# Side-chain chemistry at the interface of a nanobody and a Fido domain

The target is a Fido domain-containing protein from Pseudonocardiaceae, possibly one domain of the full protein: MADWRYLTSAELIELSRPHGAGPVIKPEGLESAVAAPARTFGGDELYPDVADKAAALAYGVVKVHHPFMDGNKRTAAIGMLTFCYVNGFVPMITQSELVALIVLAARGDADQAAMAGFVRDRLS

The starting binder is a nanobody (VHH) of 116 residues: QVQLQESGGGLVQPGGSLRLSCAASGDISKAYALGWYRQSPGKQRELVATINLYGNARHVYSVKGRFTISRENAKNAWYLQMNSLKPEDTGVYYCHAVLSVFDESWGQGTQVTVSS

Co-folded model of the target and the binder:
């Protein structure tokens, strides 16, 4: 088993606060979003690699749960990148590419798998 | 803004060794990732090695076993020890730091030439 570093709700709140995110209006939704990367089904990880896990977190925040009053897109972007970094991966994504991806996800024009593919293609 | 400066490049014969250093103008102890990248003539810049805030290092397959990244937070510096150098290692080497999620810096580059 890989030793994954997962972000907590508290960590995600603190990471996004300087960027104007908050307050949390759906605390159970936030908990579900931060828990998603570790989810298993039948003893197997639903999201086995860093790209799948980072996408699960970001999509959970920006599309599925929308737990912040303001700043869900920014929080999703921050969470996705931070998840990669703390797990030893440096995706080469420009800020404008990241914003475009998150906006597409928020609109429903990119699904979670598309987000994962985007991240995976930019890992080295 | 944190500034990065590479040193230690030069001309070396195949099989030789070099040690690259990157000095940062500010605190790197909480940087999410520190890295070395290289660019050969006519090619895009490519990853060589990274080390994260927990000290976990990753090296690309082509340099694994020959190159070692390390960090020295007390000196705001990190290093690339390059052993068993080959002509294909020739290029400009850049240090890179991810200081926070949207705050990254690049060095100016140092030339490494491996030739007889």
């Amino acid at each position: 088993m890989a030793d994954w570093r997962y972000l907590t709700s508290a960590e995600l709140i603190e990471l996004s606060r300087p960027h104007g995110a908050g307050p949390v209006i759906k605390p159970e939704g936030l908990e579900s979003a931060v828990a998603a990367p570790a989810r298993t089904f039948g003893g197997d990880e639903l999201y086995p690699d860093v790209a799948d896990k980072a996408a699960a977190l970001a999509y959970g925040v920006v599309k599925v749960h929308h737990p912040f009053m303001d700043g869900n897109k920014r929080t999703a972007a921050i969470g996705m990148l931070t998840f990669c970094y703390v797990n030893g991966f440096v995706p080469m994504i420009t800020q404008s590419e990241l914003v475009a991806l998150i906006v597409l996800a928020a609109r429903g024009d990119a699904d979670q798998a598309a987000m994962a593919g985007f991240v995976r293609d930019r890992l080295s | 803004q944190v500034q990065l400066q590479e040193s230690g490049g030069g001309l070396v014969q195949p099989g030789g060794s070099l040690r690259l250093s990157c000095a940062a103008s500010g605190d790197i102890s909480k940087a999410y990732a520190l890295g070395w990248y290289r660019q050969s003539p006519g090619k895009q810049r490519e990853l060589v090695a990274t080390i994260n805030l927990y000290g976990n290092a990753r090296h690309v397959y082509s340099v694994k076993g020959r190159f070692t990244i390390s960090r020295e937070n007390a000196k705001n510096a990190w290093y690339l020890q390059m052993n068993s150098l080959k002509p294909e290692d020739t290029g400009v080497y850049y240090c890179h730091a991810v200081l926070s999620v949207f705050d990254e810096s690049w060095g100016q580059g140092t030339q490494v030439t491996v030739s007889s």

The site centres on a target helix bearing Ile78, Leu81, Thr82, Tyr85 and Val86, together with the following loop around Gly88 and, near the N-terminus, Arg5. The binder initially meets the helix with CDR1 and CDR3, while CDR2 reaches Arg5, Val86 and the loop. Residues are numbered sequentially along each chain, not by an antibody scheme.

All structures and effects described here are computed from models of the interface, and none is measured. Each round modifies the parent sequence, meaning the best design up to that point, and is compared with it.

## The CDR loops along the target helix

In round 1, Y54L and V98A sharply decrease predicted affinity for the target. In the parent sequence, CDR2 Tyr54 hydrogen-bonds to target Arg5 and lies against Val86, while CDR3 Val98 touches target Tyr85. Leucine cannot form that hydrogen bond and alanine offers less surface, but the variant cannot be placed reliably and neither change can be singled out.

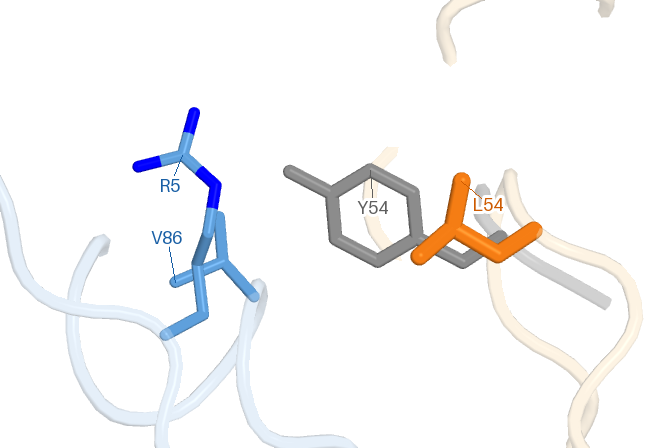
Y54L near target Arg5 and Val86, with the variant laid onto the earlier pose, the old side chain gray, the new one orange and target residues blue. Throughout, dashed lines are the polar contacts of just the one model drawn; some don't hold up in repeat predictions, and the text doesn't count them.

Round 2 evaluates Y32L in CDR1, which helps predicted binding. Tyr32 contacts target Thr82, Tyr85 and Val86, whereas leucine keeps only Tyr85. Binder Ala33, however, now meets Tyr85, and binder Asn52 gains a hydrogen bond to its backbone, although framework Tyr37 loses target Met92. The smaller side chain may let its neighbours settle closer to the helix. Y32L enters the parent sequence.

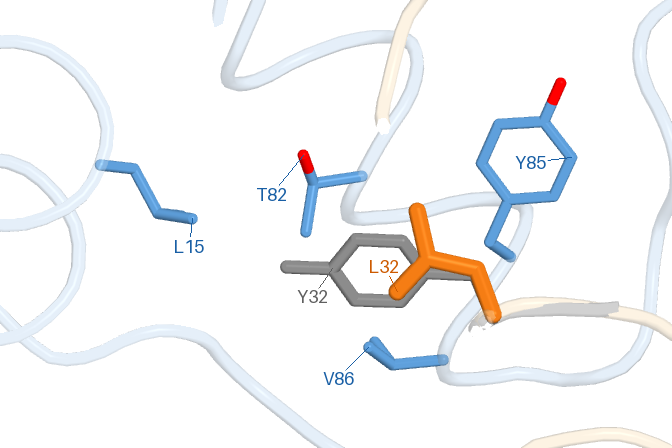
Y32L with target Leu15, Thr82, Tyr85 and Val86.

In round 3, T50Y in CDR2 and V98P in CDR3 greatly weaken modelled binding, leaving no dependable pose. Binder Thr50 ordinarily touches target Val90, and Val98 touches Tyr85. Tyrosine adds considerable bulk, while proline restricts the backbone and removes an amide hydrogen, so either could be responsible.

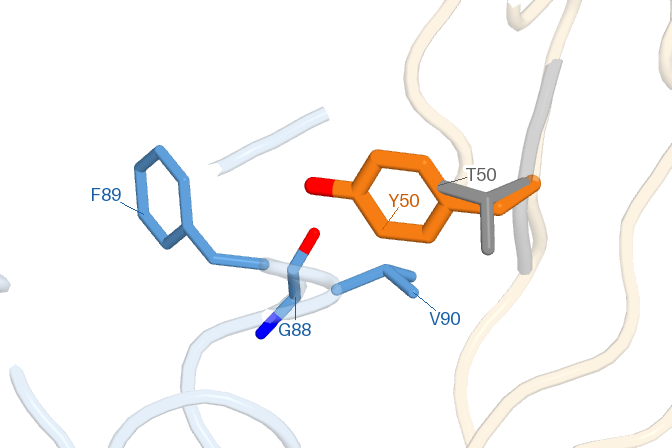
T50Y, laid onto the earlier pose, near target Gly88, Phe89 and Val90.

Predicted affinity falls steeply with Y54W and V101T in round 4, and the binder's placement becomes uncertain. Tryptophan lacks the hydroxyl that binder Tyr54 can offer target Arg5. Threonine resembles Val101 in shape, but would bring a polar group to its hydrophobic contact with target Leu81.

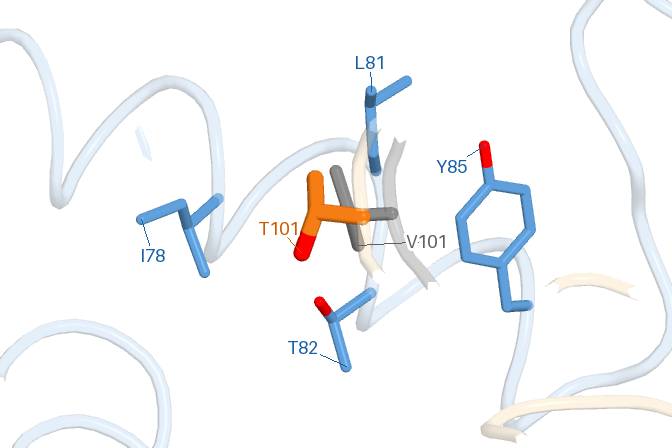
V101T with target Ile78, Leu81, Thr82 and Tyr85.

Round 5 tests V98A and F102Y, both in CDR3, which badly hurt computed binding. The parent's Phe102 rests among target Leu81, Gln95 and Leu98, where an added hydroxyl might find no partner. Alanine also shortens the side chain facing target Tyr85. No credible complex emerges to distinguish these effects.

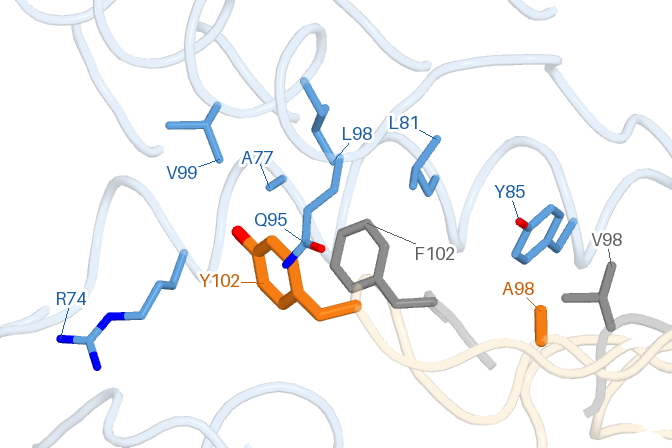
F102Y and V98A with target Arg74, Ala77, Leu81, Tyr85, Gln95, Leu98 and Val99.

In round 6, CDR2 Y54L combined with CDR3 F102Y strongly weakens predicted binding, again without a reliable pose. The pair removes the hydroxyl near target Arg5 and adds one near target Leu81 and Leu98. Both substitutions have appeared before, but only alongside V98A, so their individual costs remain unknown.

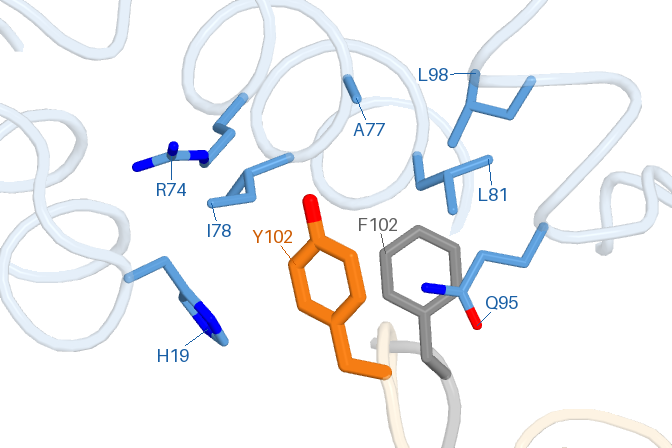
F102Y with target His19, Arg74, Ala77, Ile78, Leu81, Gln95 and Leu98.

Expected affinity decreases greatly after V98I alone in round 7. Isoleucine adds just one carbon to the binder side chain that meets target Tyr85, yet the model no longer settles on a binding mode. Space beside that ring may be limited in this pose, although the contacts do not establish a clash.

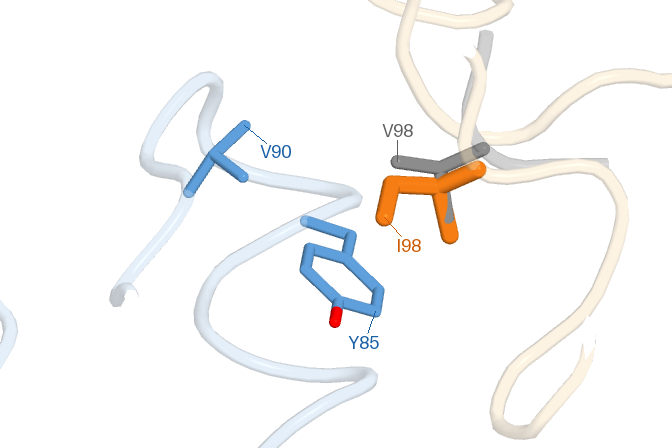
V98I with target Tyr85 and Val90.

Round 8 evaluates N56I and V101I, which greatly help predicted binding. In CDR2, Asn56 has no consistent partner, and isoleucine only grazes target Arg5, Val86 and Gly88. In CDR3, Ile101 keeps valine's contact with target Leu81 and extends to Tyr85, while framework Tyr37 regains target Met92. Fuller hydrophobic coverage of the helix is a plausible explanation, though the credit belongs to the pair. Both are carried forward.

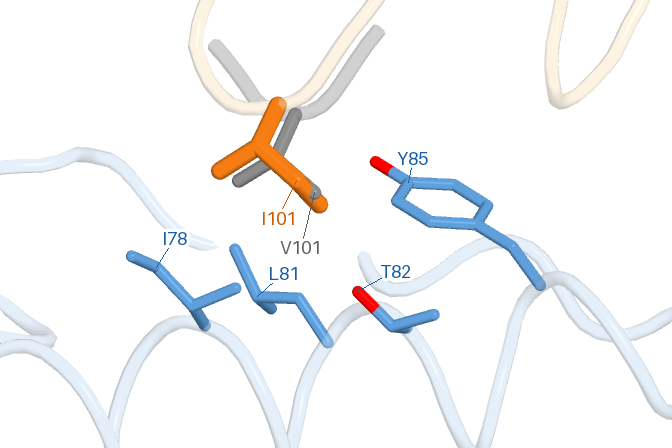
V101I with target Ile78, Leu81, Thr82 and Tyr85.

In round 9, R58L in CDR2 and F102L in CDR3 severely weaken modelled binding, and no trustworthy pose remains. Binder Arg58 lies along target Gly88 and Phe89, and leucine lacks its reach and charge. At position 102, leucine stays hydrophobic but gives up the flat ring that meets target Leu81, Gln95 and Leu98.

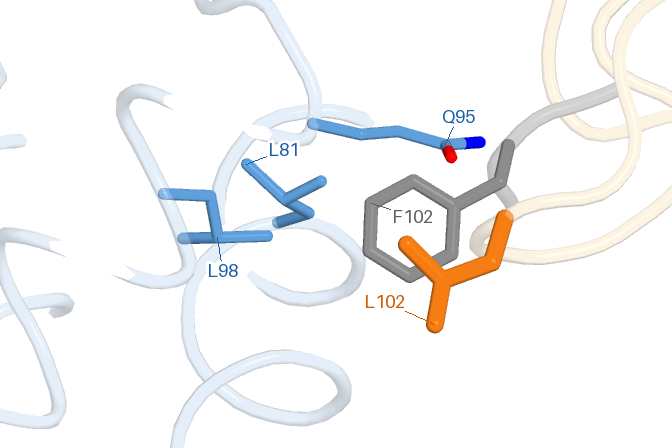
F102L with target Leu81, Gln95 and Leu98.

## CDR2 at the end of the helix

Predicted affinity drops markedly following N52Q in round 10. Binder Asn52 hydrogen-bonds to the backbone of target Tyr85 and Val86 and touches Gly88. Glutamine carries the same amide one carbon farther out, and the variant has no well-defined pose. This suggests that side-chain length matters here, since backbone partners have little freedom to adjust.

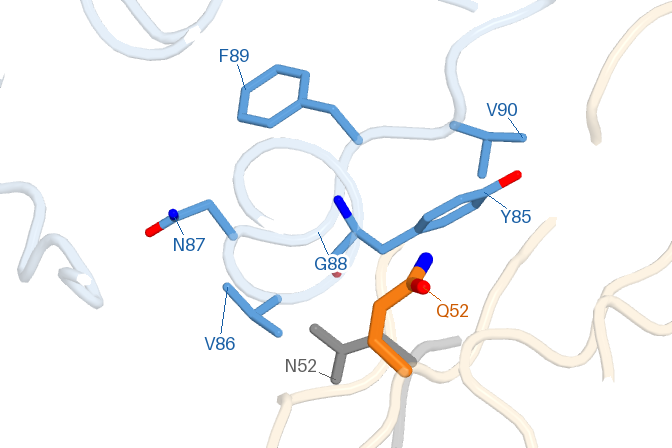
N52Q with target Tyr85, Val86, Asn87, Gly88, Phe89 and Val90.

Round 11 tests N52D and A57T in CDR2, which help computed binding. Asp52 gives up asparagine's backbone hydrogen bonds, forms a salt bridge with target Arg5 and touches Val86. Position 57 has no lasting contact before or after. The pose shifts: binder Tyr37 and Leu47 leave target Met92 and Ser124 for Gly88, with Tyr37 hydrogen-bonding to its backbone. Binder Tyr54 reaches target Glu11, and Leu32 loses Tyr85. The charge pair may favor this arrangement, and both substitutions join the parent sequence.

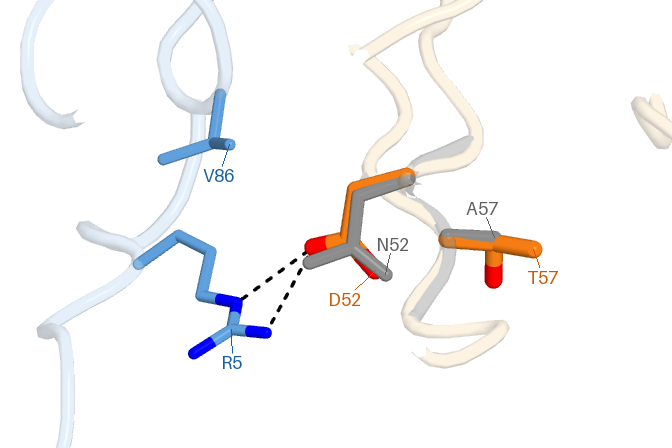
N52D and A57T with target Arg5 and Val86, the old binder laid onto the new pose.

In round 12, the CDR2 substitution D52S weakens predicted binding. Serine still touches target Val86 and hydrogen-bonds to its backbone, but the salt bridge with Arg5 disappears. The pose moves again, so that binder Tyr54 trades target Glu11 for a hydrogen bond to Arg5, and Tyr37 and Leu47 leave Gly88. Binder Leu32 recovers Tyr85 and Thr50 bonds to the Gly88 backbone, apparently without compensating. This single change supports a role for the negative charge, and Asp52 stays.

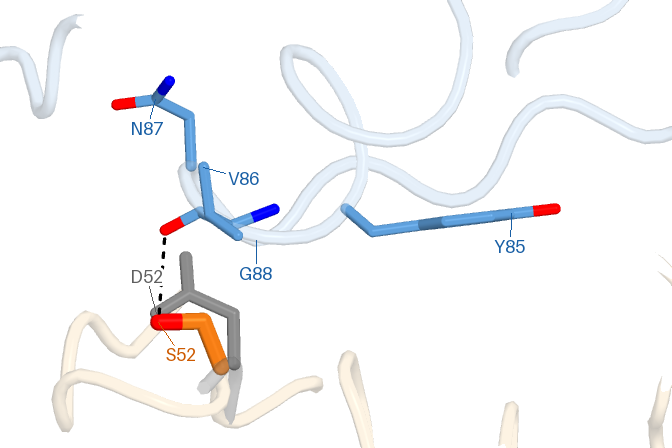
D52S with target Tyr85, Val86, Asn87 and Gly88, the old binder laid onto the new pose.

## The surface around target Leu15 and the flanking contacts

Modelled affinity increases with L53F, Y54S and G55D in round 13. In CDR2, Leu53 only brushes target Leu15, whereas phenylalanine lies among Leu7, Glu11, Glu14, Leu15, Thr82 and Val86. Ser54 turns tyrosine's contact with Glu11 into a hydrogen bond, and position 55 remains without a regular partner. Binder Leu32 regains target Tyr85, and Arg58 gains a hydrogen bond to the Val86 backbone. The ring appears to fill a partly hydrophobic hollow, although its contribution is not isolated. All three are retained.

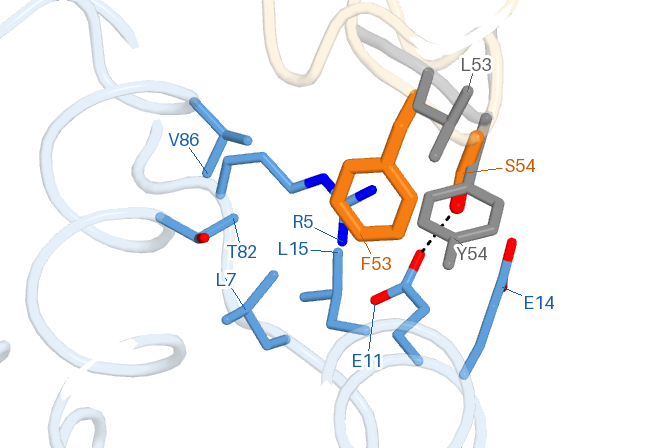
L53F and Y54S with target Arg5, Leu7, Glu11, Glu14, Leu15, Thr82 and Val86.

Round 14 evaluates D52H and F102S, which greatly hurt predicted binding and leave the complex unresolved. Histidine removes the binder's charge opposite target Arg5 and adds bulk. Serine removes the ring that by now contacts target Leu81, Thr94, Gln95 and Leu98. Either loss could matter.

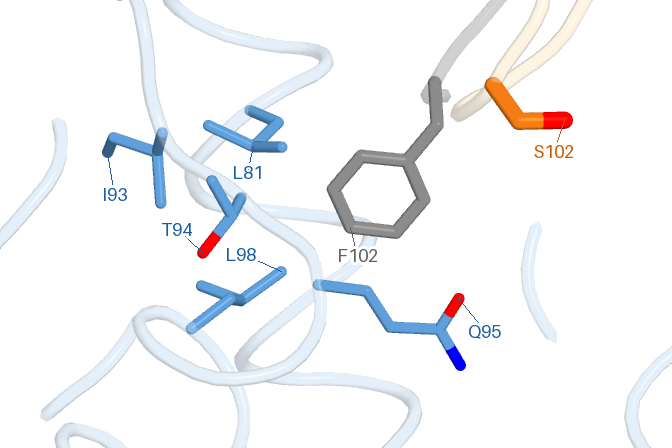
F102S, laid onto the earlier pose, near target Leu81, Ile93, Thr94, Gln95 and Leu98.

In round 15, L32M in CDR1 with F53Y and R58H in CDR2 drastically weakens computed binding. Methionine is more flexible than the leucine facing target Tyr85, and tyrosine adds a hydroxyl to the ring beside target Leu7 and Leu15. Histidine probably cannot reproduce the hydrogen bonds from binder Arg58 to the backbone of target Asp3, Val86 and Asn87. With no reliable pose, these explanations remain conjectural.

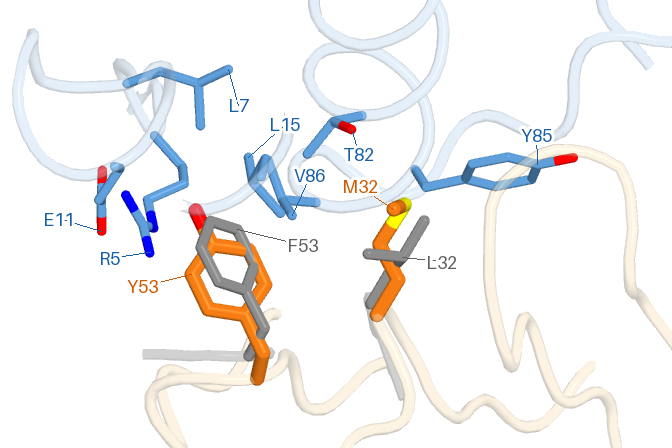
F53Y and L32M with target Arg5, Leu7, Glu11, Leu15, Thr82, Tyr85 and Val86.

Predicted affinity decreases following T50F and V98I in round 16. Binder Thr50 only skims target Val86 and Gly88, while phenylalanine presses against both and against Asn87. Ile98 keeps the Tyr85 contact, so isoleucine can fit in this setting. Binder Arg58 gains a hydrogen bond to Asn87, but Ala33 loses Tyr85, and Tyr37 and Leu47 lose Gly88. The added bulk may hold these neighbours away from the target.

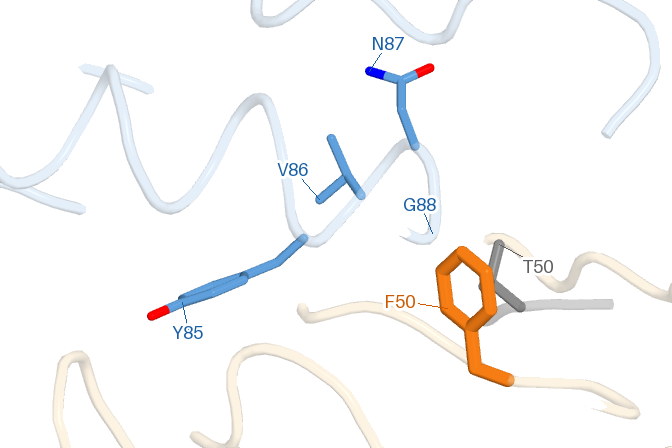
T50F with target Tyr85, Val86, Asn87 and Gly88.

Round 17 tests F53M and F102K, which hurt modelled binding substantially. Met53 retains target Glu11, Leu15, Thr82 and Val86 but misses Leu7 and Glu14. Lys102 keeps only Gln95, abandoning Leu81, Thr94 and Leu98. Binder Leu32, Arg58 and Val60 also lose their links to target Tyr85, the Val86 backbone and Met1, respectively. Flexible chains, especially a charged one, seem to cover these surfaces less well than the rings do.

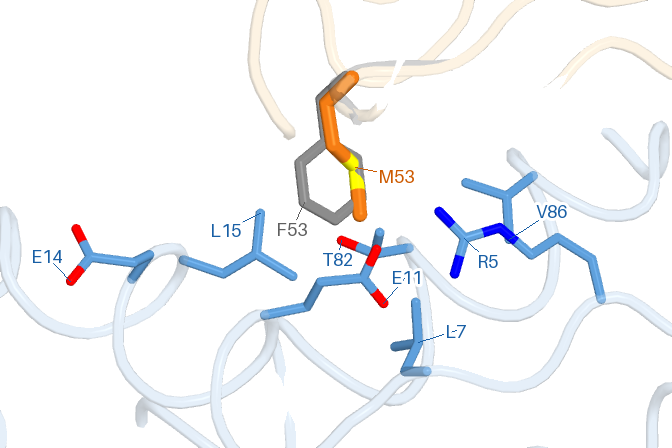
F53M with target Arg5, Leu7, Glu11, Glu14, Leu15, Thr82 and Val86.

In round 18, CDR2 F53H with CDR3 I101W and E104L greatly weakens predicted binding, and the binder cannot be positioned with confidence. Histidine is smaller and more polar than the ring facing target Leu15. Tryptophan is much larger than binder Ile101, which fits against target Ile78 and Leu81 and makes a backbone hydrogen bond to Tyr85. Leucine removes the charge of binder Glu104 beside target Val90. Their effects cannot be separated.

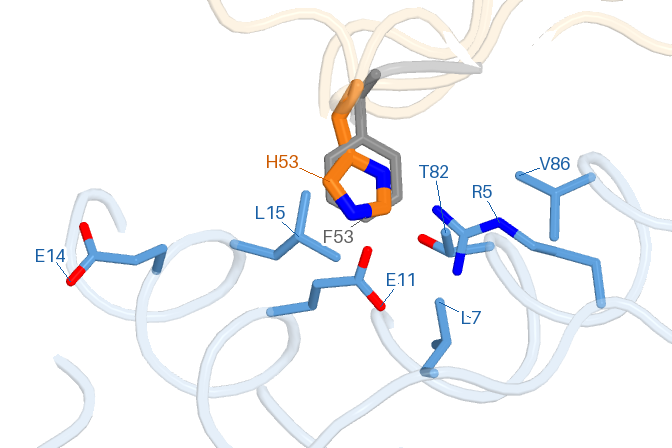
F53H with target Arg5, Leu7, Glu11, Glu14, Leu15, Thr82 and Val86.

## The interface as a whole

The best design is that of round 13, carrying Y32L, N52D, L53F, Y54S, G55D, N56I, A57T and V101I. Its interface is modelled with confidence, and it is predicted to bind far better than the starting nanobody.

Its sequence is: QVQLQESGGGLVQPGGSLRLSCAASGDISKALALGWYRQSPGKQRELVATIDFSDITRHVYSVKGRFTISRENAKNAWYLQMNSLKPEDTGVYYCHAVLSIFDESWGQGTQVTVSS

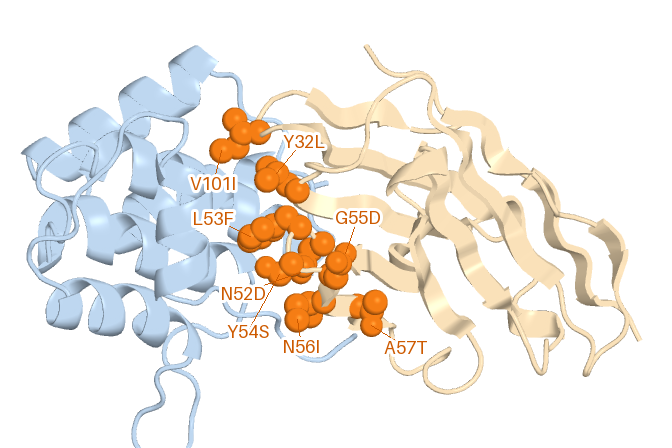
The whole final complex, with the target pale blue, the binder pale orange and side chains that differ from the start as orange spheres.

The predictions favor hydrophobic coverage of the target helix, with binder Leu32, Ala33 and Val98 around Tyr85, and Ile101 against Ile78 and Leu81. They favor phenylalanine at binder position 53, beside target Leu7 and Leu15, and at 102, beside Leu81 and Leu98. Every replacement of either ring fares much worse, though always in company with other substitutions.

Among polar contacts, the models favor a short acidic side chain at binder position 52, opposite target Arg5. The best design also offers a serine hydroxyl at 54 to target Glu11, and the long Arg58 to the backbone of Asp3, Val86 and Asn87. Its framework contributes too, with Tyr37 and Leu47 at target Gly88, and Tyr61 and Lys64 at target Asp3.

The predictions argue against lengthening or neutralizing position 52 and against departing from valine at 98. Less directly, they disfavor an aromatic ring at 50 and polar or charged replacements at 53, 101 and 102.